The starting design is a 121-residue nanobody that sits against helices and loops of its target, a bacterial thioredoxin domain-containing protein. Nothing here was tested in an assay: the structures and all effects on binding are a model's predictions.

Target sequence: MANTPSNMLPLGTKAPFFELPNPSQNNEIQSLEELKGEKGTLVVFMCNHCPFVLHIIDKLTELYEDYNEKGIEFIAINANDVEKYPADAPEKMIEFQIDRRFDFPYLYDESQAVAKAYDAACTPDFYFFDEKLDLIYRGQMDDSRPGNTKEITGEDLIIAFENLLAGEPQEESQRPSLGCNIKWK

Starting nanobody: QWQLVESGGGLVQAGGSLRLSCTASGRTSSKYTMGWYRQTAGNEREWVAFILRFGLTDYADSVKGRFTISRDNAKNTVYLQMNSLKPEDTAVYYCARLRYRNVRSGKGGYWGQGTPVTVSS

Co-folded model of the target and the binder:
Amino acid sequence: MANTPSNMLPLGTKAPFFELPNPSQNNEIQSLEELKGEKGTLVVFMCNHCPFVLHIIDKLTELYEDYNEKGIEFIAINANDVEKYPADAPEKMIEFQIDRRFDFPYLYDESQAVAKAYDAACTPDFYFFDEKLDLIYRGQMDDSRPGNTKEITGEDLIIAFENLLAGEPQEESQRPSLGCNIKWK
Amino acid sequence: QWQLVESGGGLVQAGGSLRLSCTASGRTSSKYTMGWYRQTAGNEREWVAFILRFGLTDYADSVKGRFTISRDNAKNTVYLQMNSLKPEDTAVYYCARLRYRNVRSGKGGYWGQGTPVTVSS
């Protein structure tokens, strides 16, 4: 299984702008400004078939349901090349969202310009912003991986969320997310 | 904070129709999965229908084809159109903001006060 670490975009980076279609909402164009959370925003690069995404998606959905009510929004982006990987096509994104029962926005980055602007490398690749859209956390969800025996806890993301909500500084030591490489055109 | 208020319940003859309304105040319901449950005395609440944030709907088998859930975002209101009503549909109907993963159990949902529906034979 190929393991690609996140490029670890520098903390304090202002969230790159995007306007992207949401396949589940009839390809309506949705922007970062329209979608961002009142307290914080998690942007995650993911795809429909990556074993690392499949490993964590149920826990990620549980975290969304717990933290969205606290003012944290999640925005997922699929940037994979659908010509080479048709399983990541917009129609399959709709199916994935229904099958895995998550309703946070799942947007399609056809040009890959947004993925490049975030310096995204893998799926899942997590970017957590405060209410001013300054990057305060990027890294793994937890230590669990397909094939290691560690429980899927969401611990690293939960700590980041709770620190934001409590007005506490973020952990200085942030560990890169690992996943399948983004499928570049 | 949200408040969810159900209305439209009442007494109706079997074969008749009712439309239930659930009006949200304070926040926009269109950002959430919304649904209807019903409860008879001495029993747990039973899932009836949901409508997702992005518009997909689903129904319990017992009501499929007879009930329709819909949403009017301008009025911040979710509806349950109930047709071909049967005595078995007699219950208190609750509107809820739901968690998509927990739509059948209703865990983590926010509930209205309920509106009684009685279907006579």
């Amino acid at each position: 299984m190929a393991n690609t670490p996140s490029n670890m975009l520098p903390l304090g980076t202002k969230a790159p702008f995007f306007e992207l279609p949401n396949p589940s909402q009839n390809n309506e164009i949705q922007s970062l400004e329209e979608l961002k959370g009142e307290k914080g925003t998690l942007v995650v690069f993911m795809c429909n078939h990556c074993p690392f995404v499949l490993h964590i998606i149920d826990k990620l959905t549980e975290l969304y349901e717990d933290y969205n009510e606290k003012g944290i929004e999640f925005i997922a982006i699929n940037a994979n090349d659908v010509e080479k990987y048709p399983a990541d096509a917009p129609e399959k994104m709709i199916e994935f969202q229904i099958d895995r029962r998550f309703d946070f926005p799942y947007l399609y980055d056809e040009s890959q310009a947004v993925a490049k602007a975030y310096d995204a490398a893998c799926t899942p690749d997590f970017y957590f912003f405060d209410e001013k859209l300054d990057l305060i956390y990027r890294g793994q969800m937890d230590d669990s991986r397909p094939g290691n025996t560690k429980e899927i806890t969401g611990e690293d993301l939960i700590i980041a969320f709770e620190n934001l909500l409590a007005g506490e500084p973020q952990e200085e030591s942030q560990r890169p997310s690992l996943g399948c490489n983004i499928k570049w055109k | 904070q949200w408040q969810l208020v159900e209305s439209g319940g009442g007494l109706v003859q079997a074969g008749g129709s009712l439309r239930l309304s659930c009006t949200a105040s304070g926040r926009t319901s269109s950002k959430y999965t919304m649904g209807w449950y019903r409860q008879t005395a001495g029993n747990e609440r039973e899932w009836v229908a949901f409508i997702l944030r992005f518009g997909l709907t689903d129904y319990a088998d017992s009501v499929k084809g007879r009930f329709t859930i819909s949403r009017d975002n301008a009025k911040n209101t979710v509806y349950l159109q109930m047709n071909s009503l049967k005595p078995e549909d007699t219950a208190v109907y609750y509107c809820a903001r739901l968690r998509y993963r927990n739509v059948r159990s209703g865990k983590g949902g926010y509930w209205g006060q309920g509106t009684p529906v009685t279907v006579s034979s």

All three of the binder's CDR loops take part. In CDR1, T33 hydrogen-bonds to target D103. In CDR2, R53 pairs with target E73, while F54 and L56 rest against the target around Q97 and I98. CDR3 lies along an acidic stretch that includes target E62, E65, D66 and E69.

## Candidate 1: R99T

Binder R99 leans on target E65 and forms a salt bridge with D66. What does R99T do?

It is predicted to boost binding, and this candidate becomes the working design. Threonine keeps the E65 contact but gives up the salt bridge, so a compact side chain may matter more here than a complementary charge.

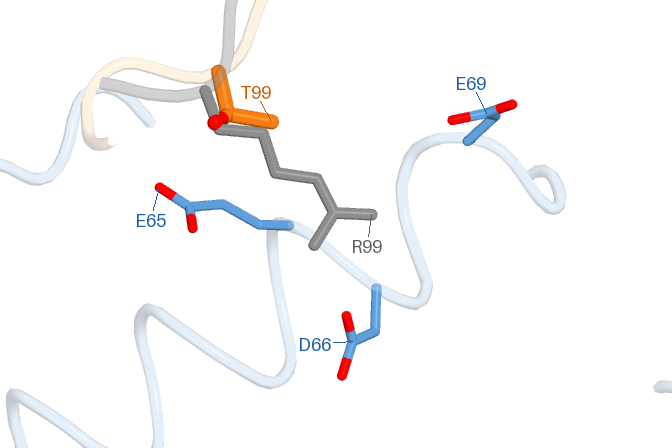
R99T beside target E65, D66 and E69, with the old side chain gray, the new one orange and target residues blue. Dashes in these pictures mark polar contacts in a single prediction; a bond that most other predictions lack is treated as absent in the text.

## Candidate 2: F54M

The ring of binder F54 touches target S24, Q25, Q97 and D103. How does the more flexible side chain of F54M compare?

It ranks lower, so F54 stays. In a shifted pose, methionine touches Q97 and D103 and makes a backbone hydrogen bond to Q25, but no longer packs against S24 or Q25. A flat ring probably covers this patch better.

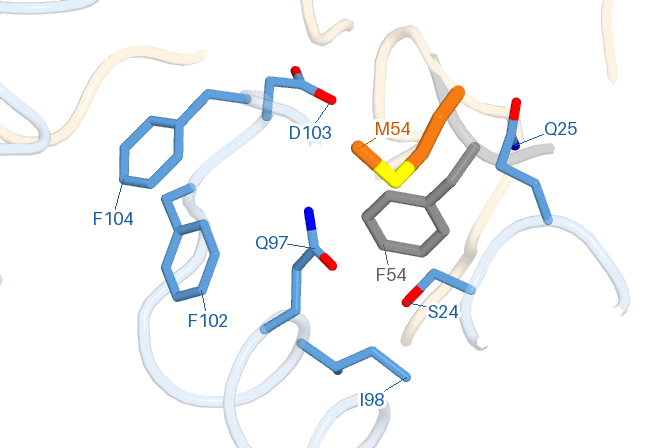
F54M among target S24, Q25, Q97 and D103.

## Candidate 3: T33K

Binder T33 hydrogen-bonds to target D103. What happens when T33K offers that acid a positive charge?

Predicted binding is essentially unchanged, and T33 is retained. Lysine forms salt bridges with target E65 and D103 and hydrogen-bonds to the backbone of target R101. However, the binder moves and its F54 leaves target S24 and Q97, which may cancel the gains.

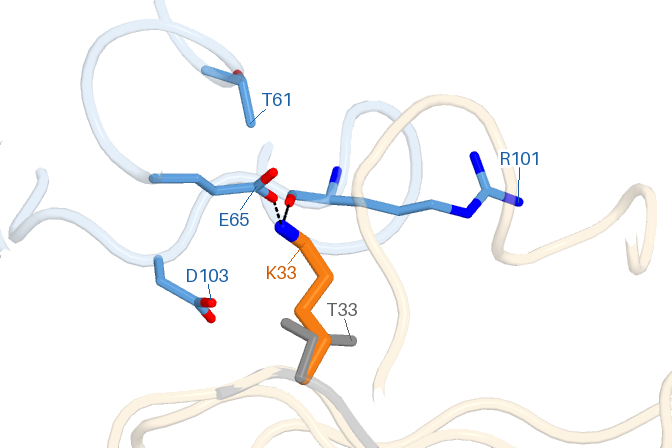
T33K near target E65, R101 and D103, with the old binder laid onto the new pose.

## Candidate 4: F54R

What if F54R puts a charge where the binder's ring meets target S24, Q25, Q97 and D103?

The candidate ranks worse and is set aside. The model cannot place this binder with confidence, so there are no reliable contacts to explain the result.

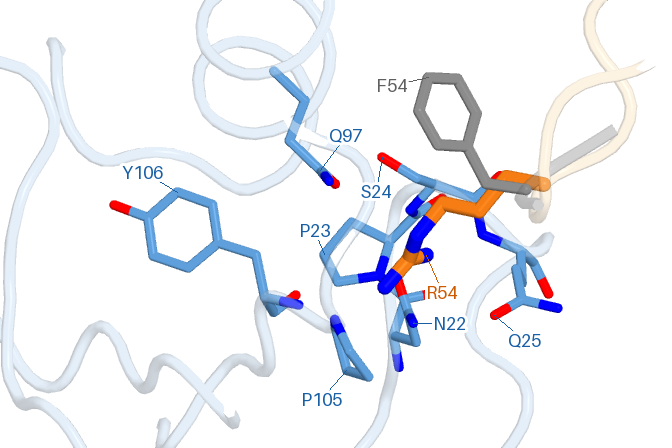
F54R laid onto the earlier design's pose, near target S24, Q25, Q97 and P105.

## Candidate 5: R104Y

In CDR3, binder R104 lies close to another arginine, target R101. How does R104Y fare?

Predicted binding is stronger, and the mutation joins the working design. Tyrosine packs against target R101, probably replacing repulsion between like charges with a neutral surface on which the arginine can rest.

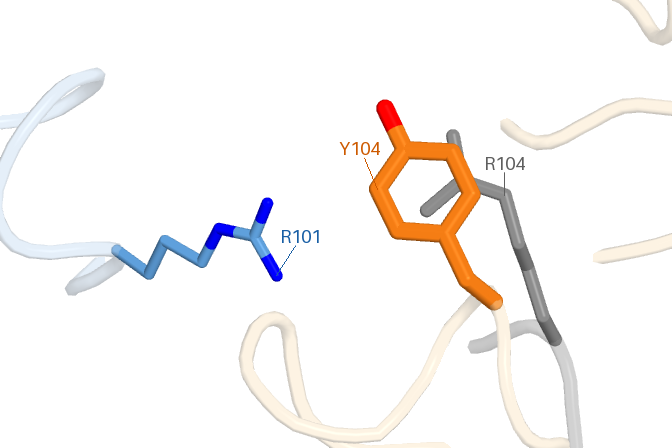
R104Y next to target R101.

## Candidate 6: R97K

Binder R97 both packs against target E69 and forms a salt bridge with it. Does R97K, which preserves the charge, make a difference?

The two designs rank about level, so R97 remains. Lysine keeps the salt bridge, though the packing goes, as does a hydrogen bond from binder R27 to the E69 backbone. Charge seems to be the main requirement here.

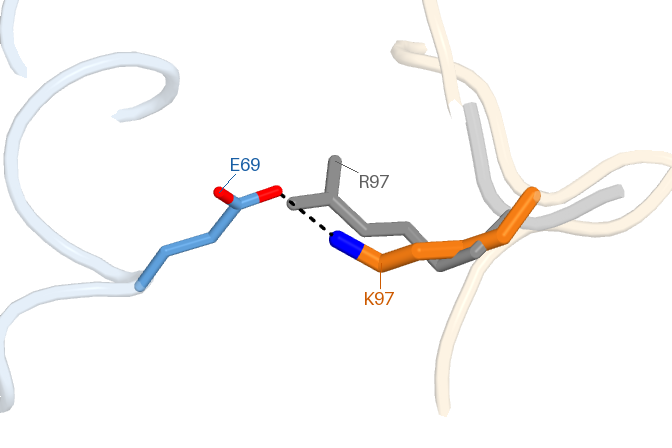
R97K next to target E69.

## Candidate 7: R53Q

Binder R53 forms a salt bridge with target E73, hydrogen-bonds to Y64 and touches D103 and P105. What follows when R53Q makes it neutral?

The modelled interface deteriorates sharply, and the working design keeps its arginine. Of those partners, glutamine holds only D103, through packing and a hydrogen bond to its backbone. The pose changes, and binder R27 picks up target E73. Arginine's reach and charge at position 53 likely help anchor CDR2.

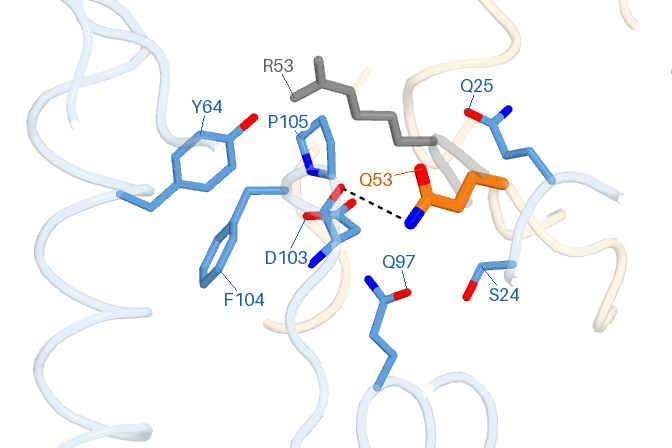
R53Q with target Y64, D103 and P105.

## Candidate 8: F54R with Y104 present

Binder F54 still rests on target S24, Q25, Q97 and D103. How does F54R behave now that the working design carries R104Y?

It is predicted to diminish binding and is not kept. In a rearranged complex, the new arginine reaches target E73, P105 and the backbone of D103, while binder R53 loses its own salt bridge to E73. The neighbouring arginines may be competing for one acid.

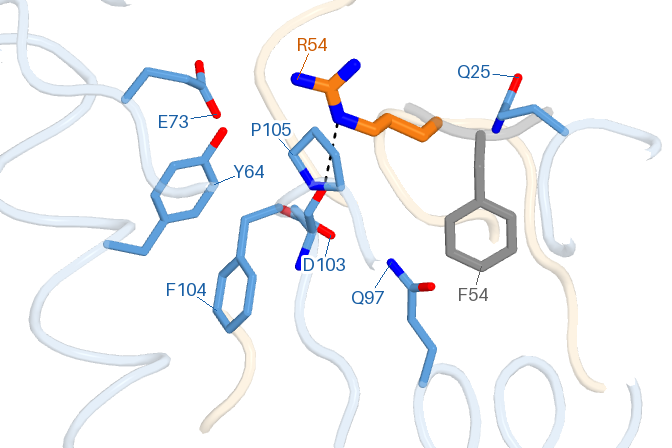
F54R with target Q25, E73, D103 and P105.

## Candidate 9: L56T

Binder L56 lies against target I98. What comes of L56T, which brings a smaller, more polar side chain?

Predicted binding is much weaker, so leucine stays. Threonine makes no lasting contact with the target, and binder R53 and F54 both lose their packing against target D103. The hydrophobic pairing of leucine and isoleucine appears to steady the surrounding loop.

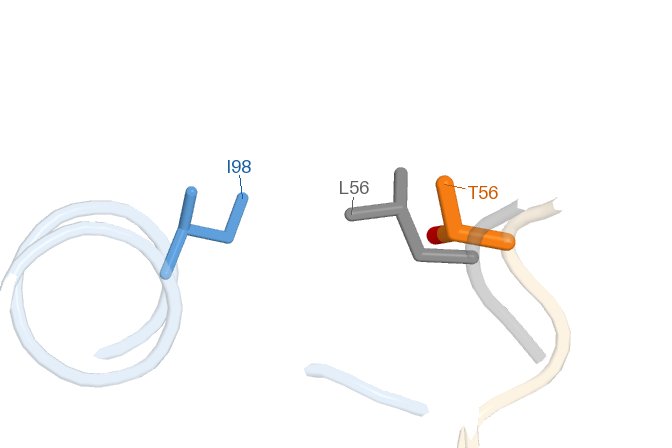
L56T beside target I98.

## Candidate 10: S29L and Y100F

Binder S29, in CDR1, has no stable target contact, while binder Y100 touches target I98, R101, F102 and D103. What do S29L and Y100F do together?

The pair ranks higher, and both mutations are carried forward. L29 also lacks a stable contact, F100 keeps the tyrosine's partners, and binder Y110 now packs against and hydrogen-bonds to target E69. The hydroxyl at position 100 looks dispensable, but neither mutation can be credited alone.

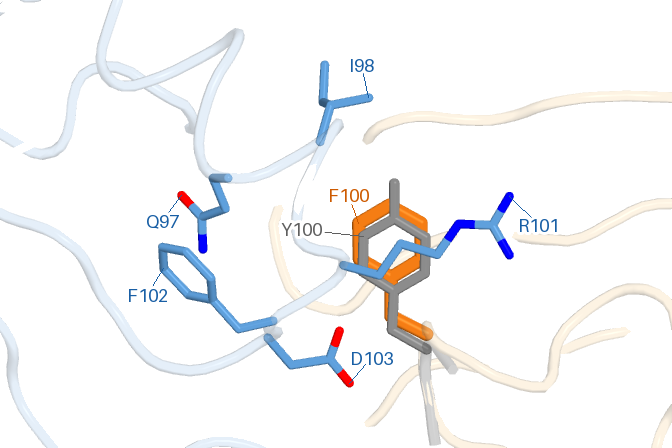
Y100F among target I98, R101, F102 and D103.

## Candidate 11: T99K

In the working design, binder T99 both touches and hydrogen-bonds to target E65. How does T99K, with its positive charge, suit this acidic neighbour?

It ranks far worse, leaving T99 in place. Lysine touches E65 with neither a hydrogen bond nor a salt bridge, the pose moves, and binder Y110 lets go of target E69. Together with the earlier arginine, this suggests that long, basic side chains fit poorly here.

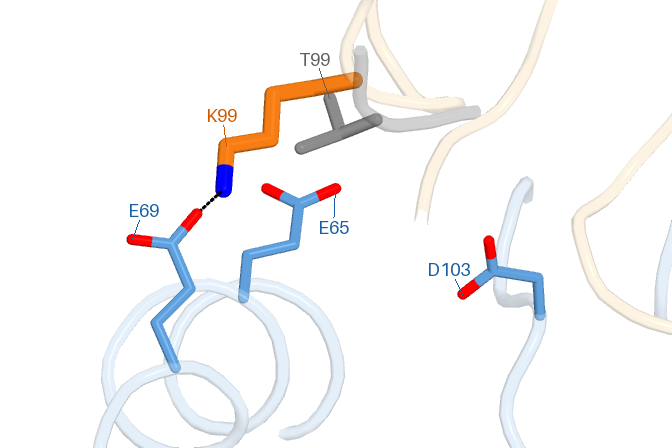
T99K near target E65, E69 and D103.

## Candidate 12: F54Y

Binder F54 now contacts target S24, Q25 and Q97. What is the effect of F54Y, which adds just a hydroxyl?

Predicted binding weakens, and phenylalanine is retained. Tyrosine has the same partners, so its own contacts do not explain the drop. Changes elsewhere may contribute, including the loss of binder Y110's hydrogen bond to target E69.

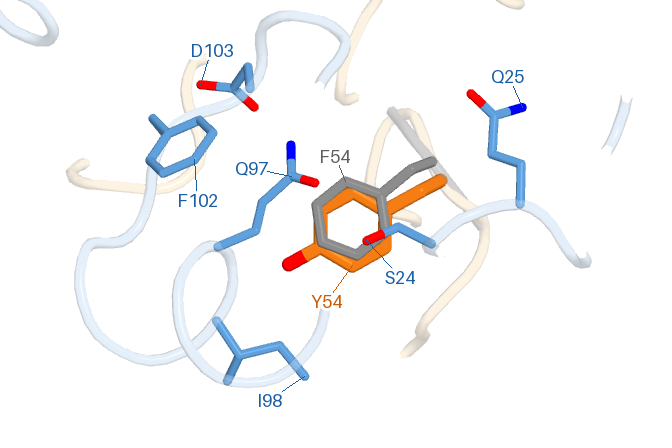
F54Y among target S24, Q25 and Q97.

## Candidate 13: R101H

The binder's R101 forms a salt bridge with target E65 and rests against the target's T61 and R101. Where does R101H rank?

Lower than the working design, which keeps arginine. Histidine only grazes the same residues. Being shorter and mostly uncharged, it probably cannot replace either the packing or the salt bridge.

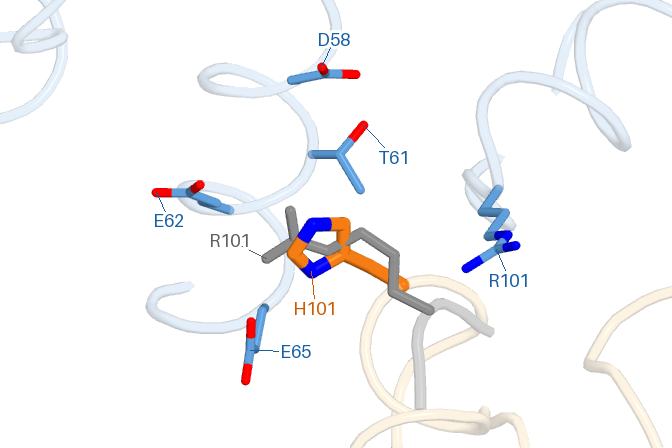
Binder mutation R101H facing target T61, E65 and R101.

## Candidate 14: F54R with L29 and F100 present

With S29L and Y100F in the binder, F54 sits on target S24, Q25 and Q97. What does F54R do in this setting?

It is predicted to diminish binding greatly and is dropped. Arginine again reaches target E73 as the binder shifts. Binder T33 loses its hydrogen bond to target D103, and binder R53 loses its packing against D103 and P105. The new salt bridge seems to cost more than it supplies.

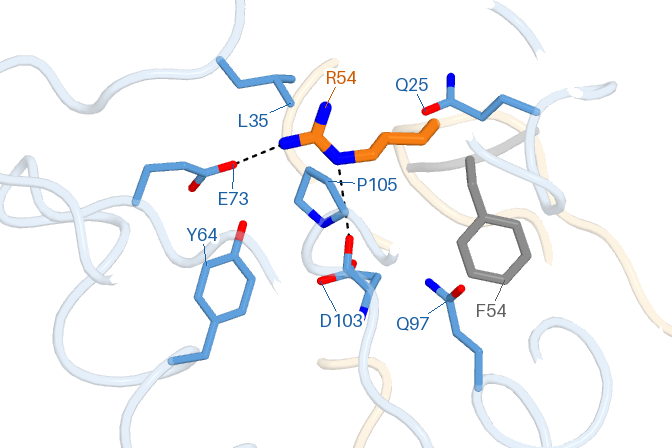
F54R near target Q25, E73, D103 and P105.

## Candidate 15: L98T

Binder L98 lies in CDR3 without any persistent target contact. Does L98T matter?

The modelled interface improves, and the mutation is kept. Threonine has no persistent contact either, but binder F54 gains target I98 and binder F100 adds a backbone hydrogen bond to target D103, while some other packing is lost. An indirect effect on loop shape is plausible, though the contacts do not settle it.

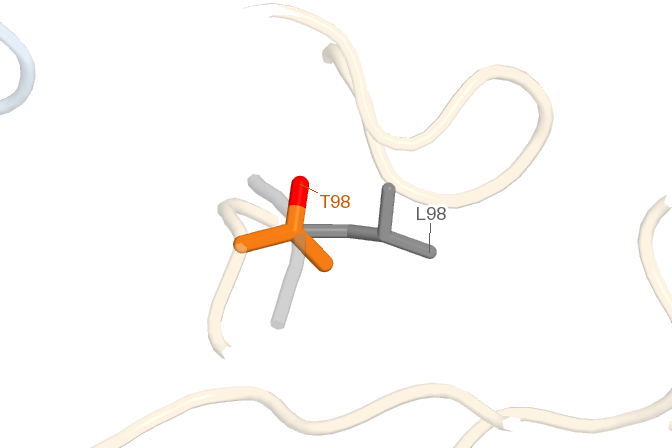
L98T, with no target residue close enough to be drawn.

## What the predictions favor

Candidate 15 is the best design overall. It carries S29L, L98T, R99T, Y100F and R104Y, ranks far better than the start and has a confidently predicted interface.

Final nanobody: QWQLVESGGGLVQAGGSLRLSCTASGRTLSKYTMGWYRQTAGNEREWVAFILRFGLTDYADSVKGRFTISRDNAKNTVYLQMNSLKPEDTAVYYCARTTFRNVYSGKGGYWGQGTPVTVSS

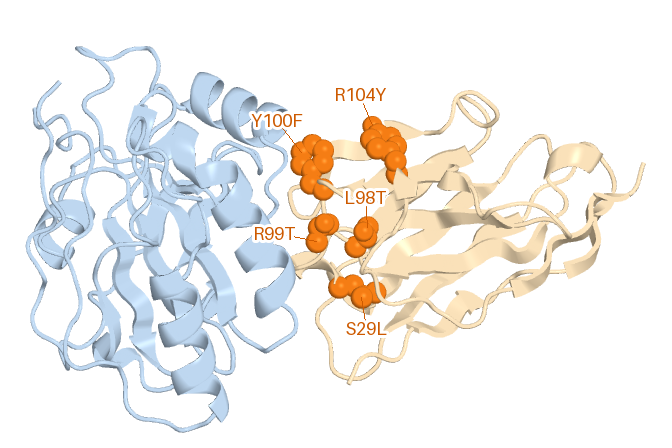
The whole final complex, with the target pale blue, the binder pale orange and side chains that differ from the start as orange spheres.

In the binder's CDR2, the predictions favor arginine at 53 to reach target E73 and Y64, phenylalanine at 54 to cover target S24, Q25 and Q97, and leucine at 56 against target I98. In CDR1, threonine at 33 is enough to engage target D103.

In CDR3, they favor a positive charge at 97 for target E69, with a small threonine at 99 and a long arginine at 101 for target E65. An aromatic ring at binder position 100 sits on target I98 and R101. Threonine at 98 and tyrosine at 104 are also preferred, although neither is a steady contact in the final model.

The binder changes to avoid are glutamine at 53, threonine at 56, histidine at 101, and methionine, tyrosine or arginine at 54. Long basic side chains at 99 are disfavored too, as is arginine at 104 beside target R101. Although this target surface is acidic, extra positive charge brings no predicted gain where it displaces contacts the binder already makes.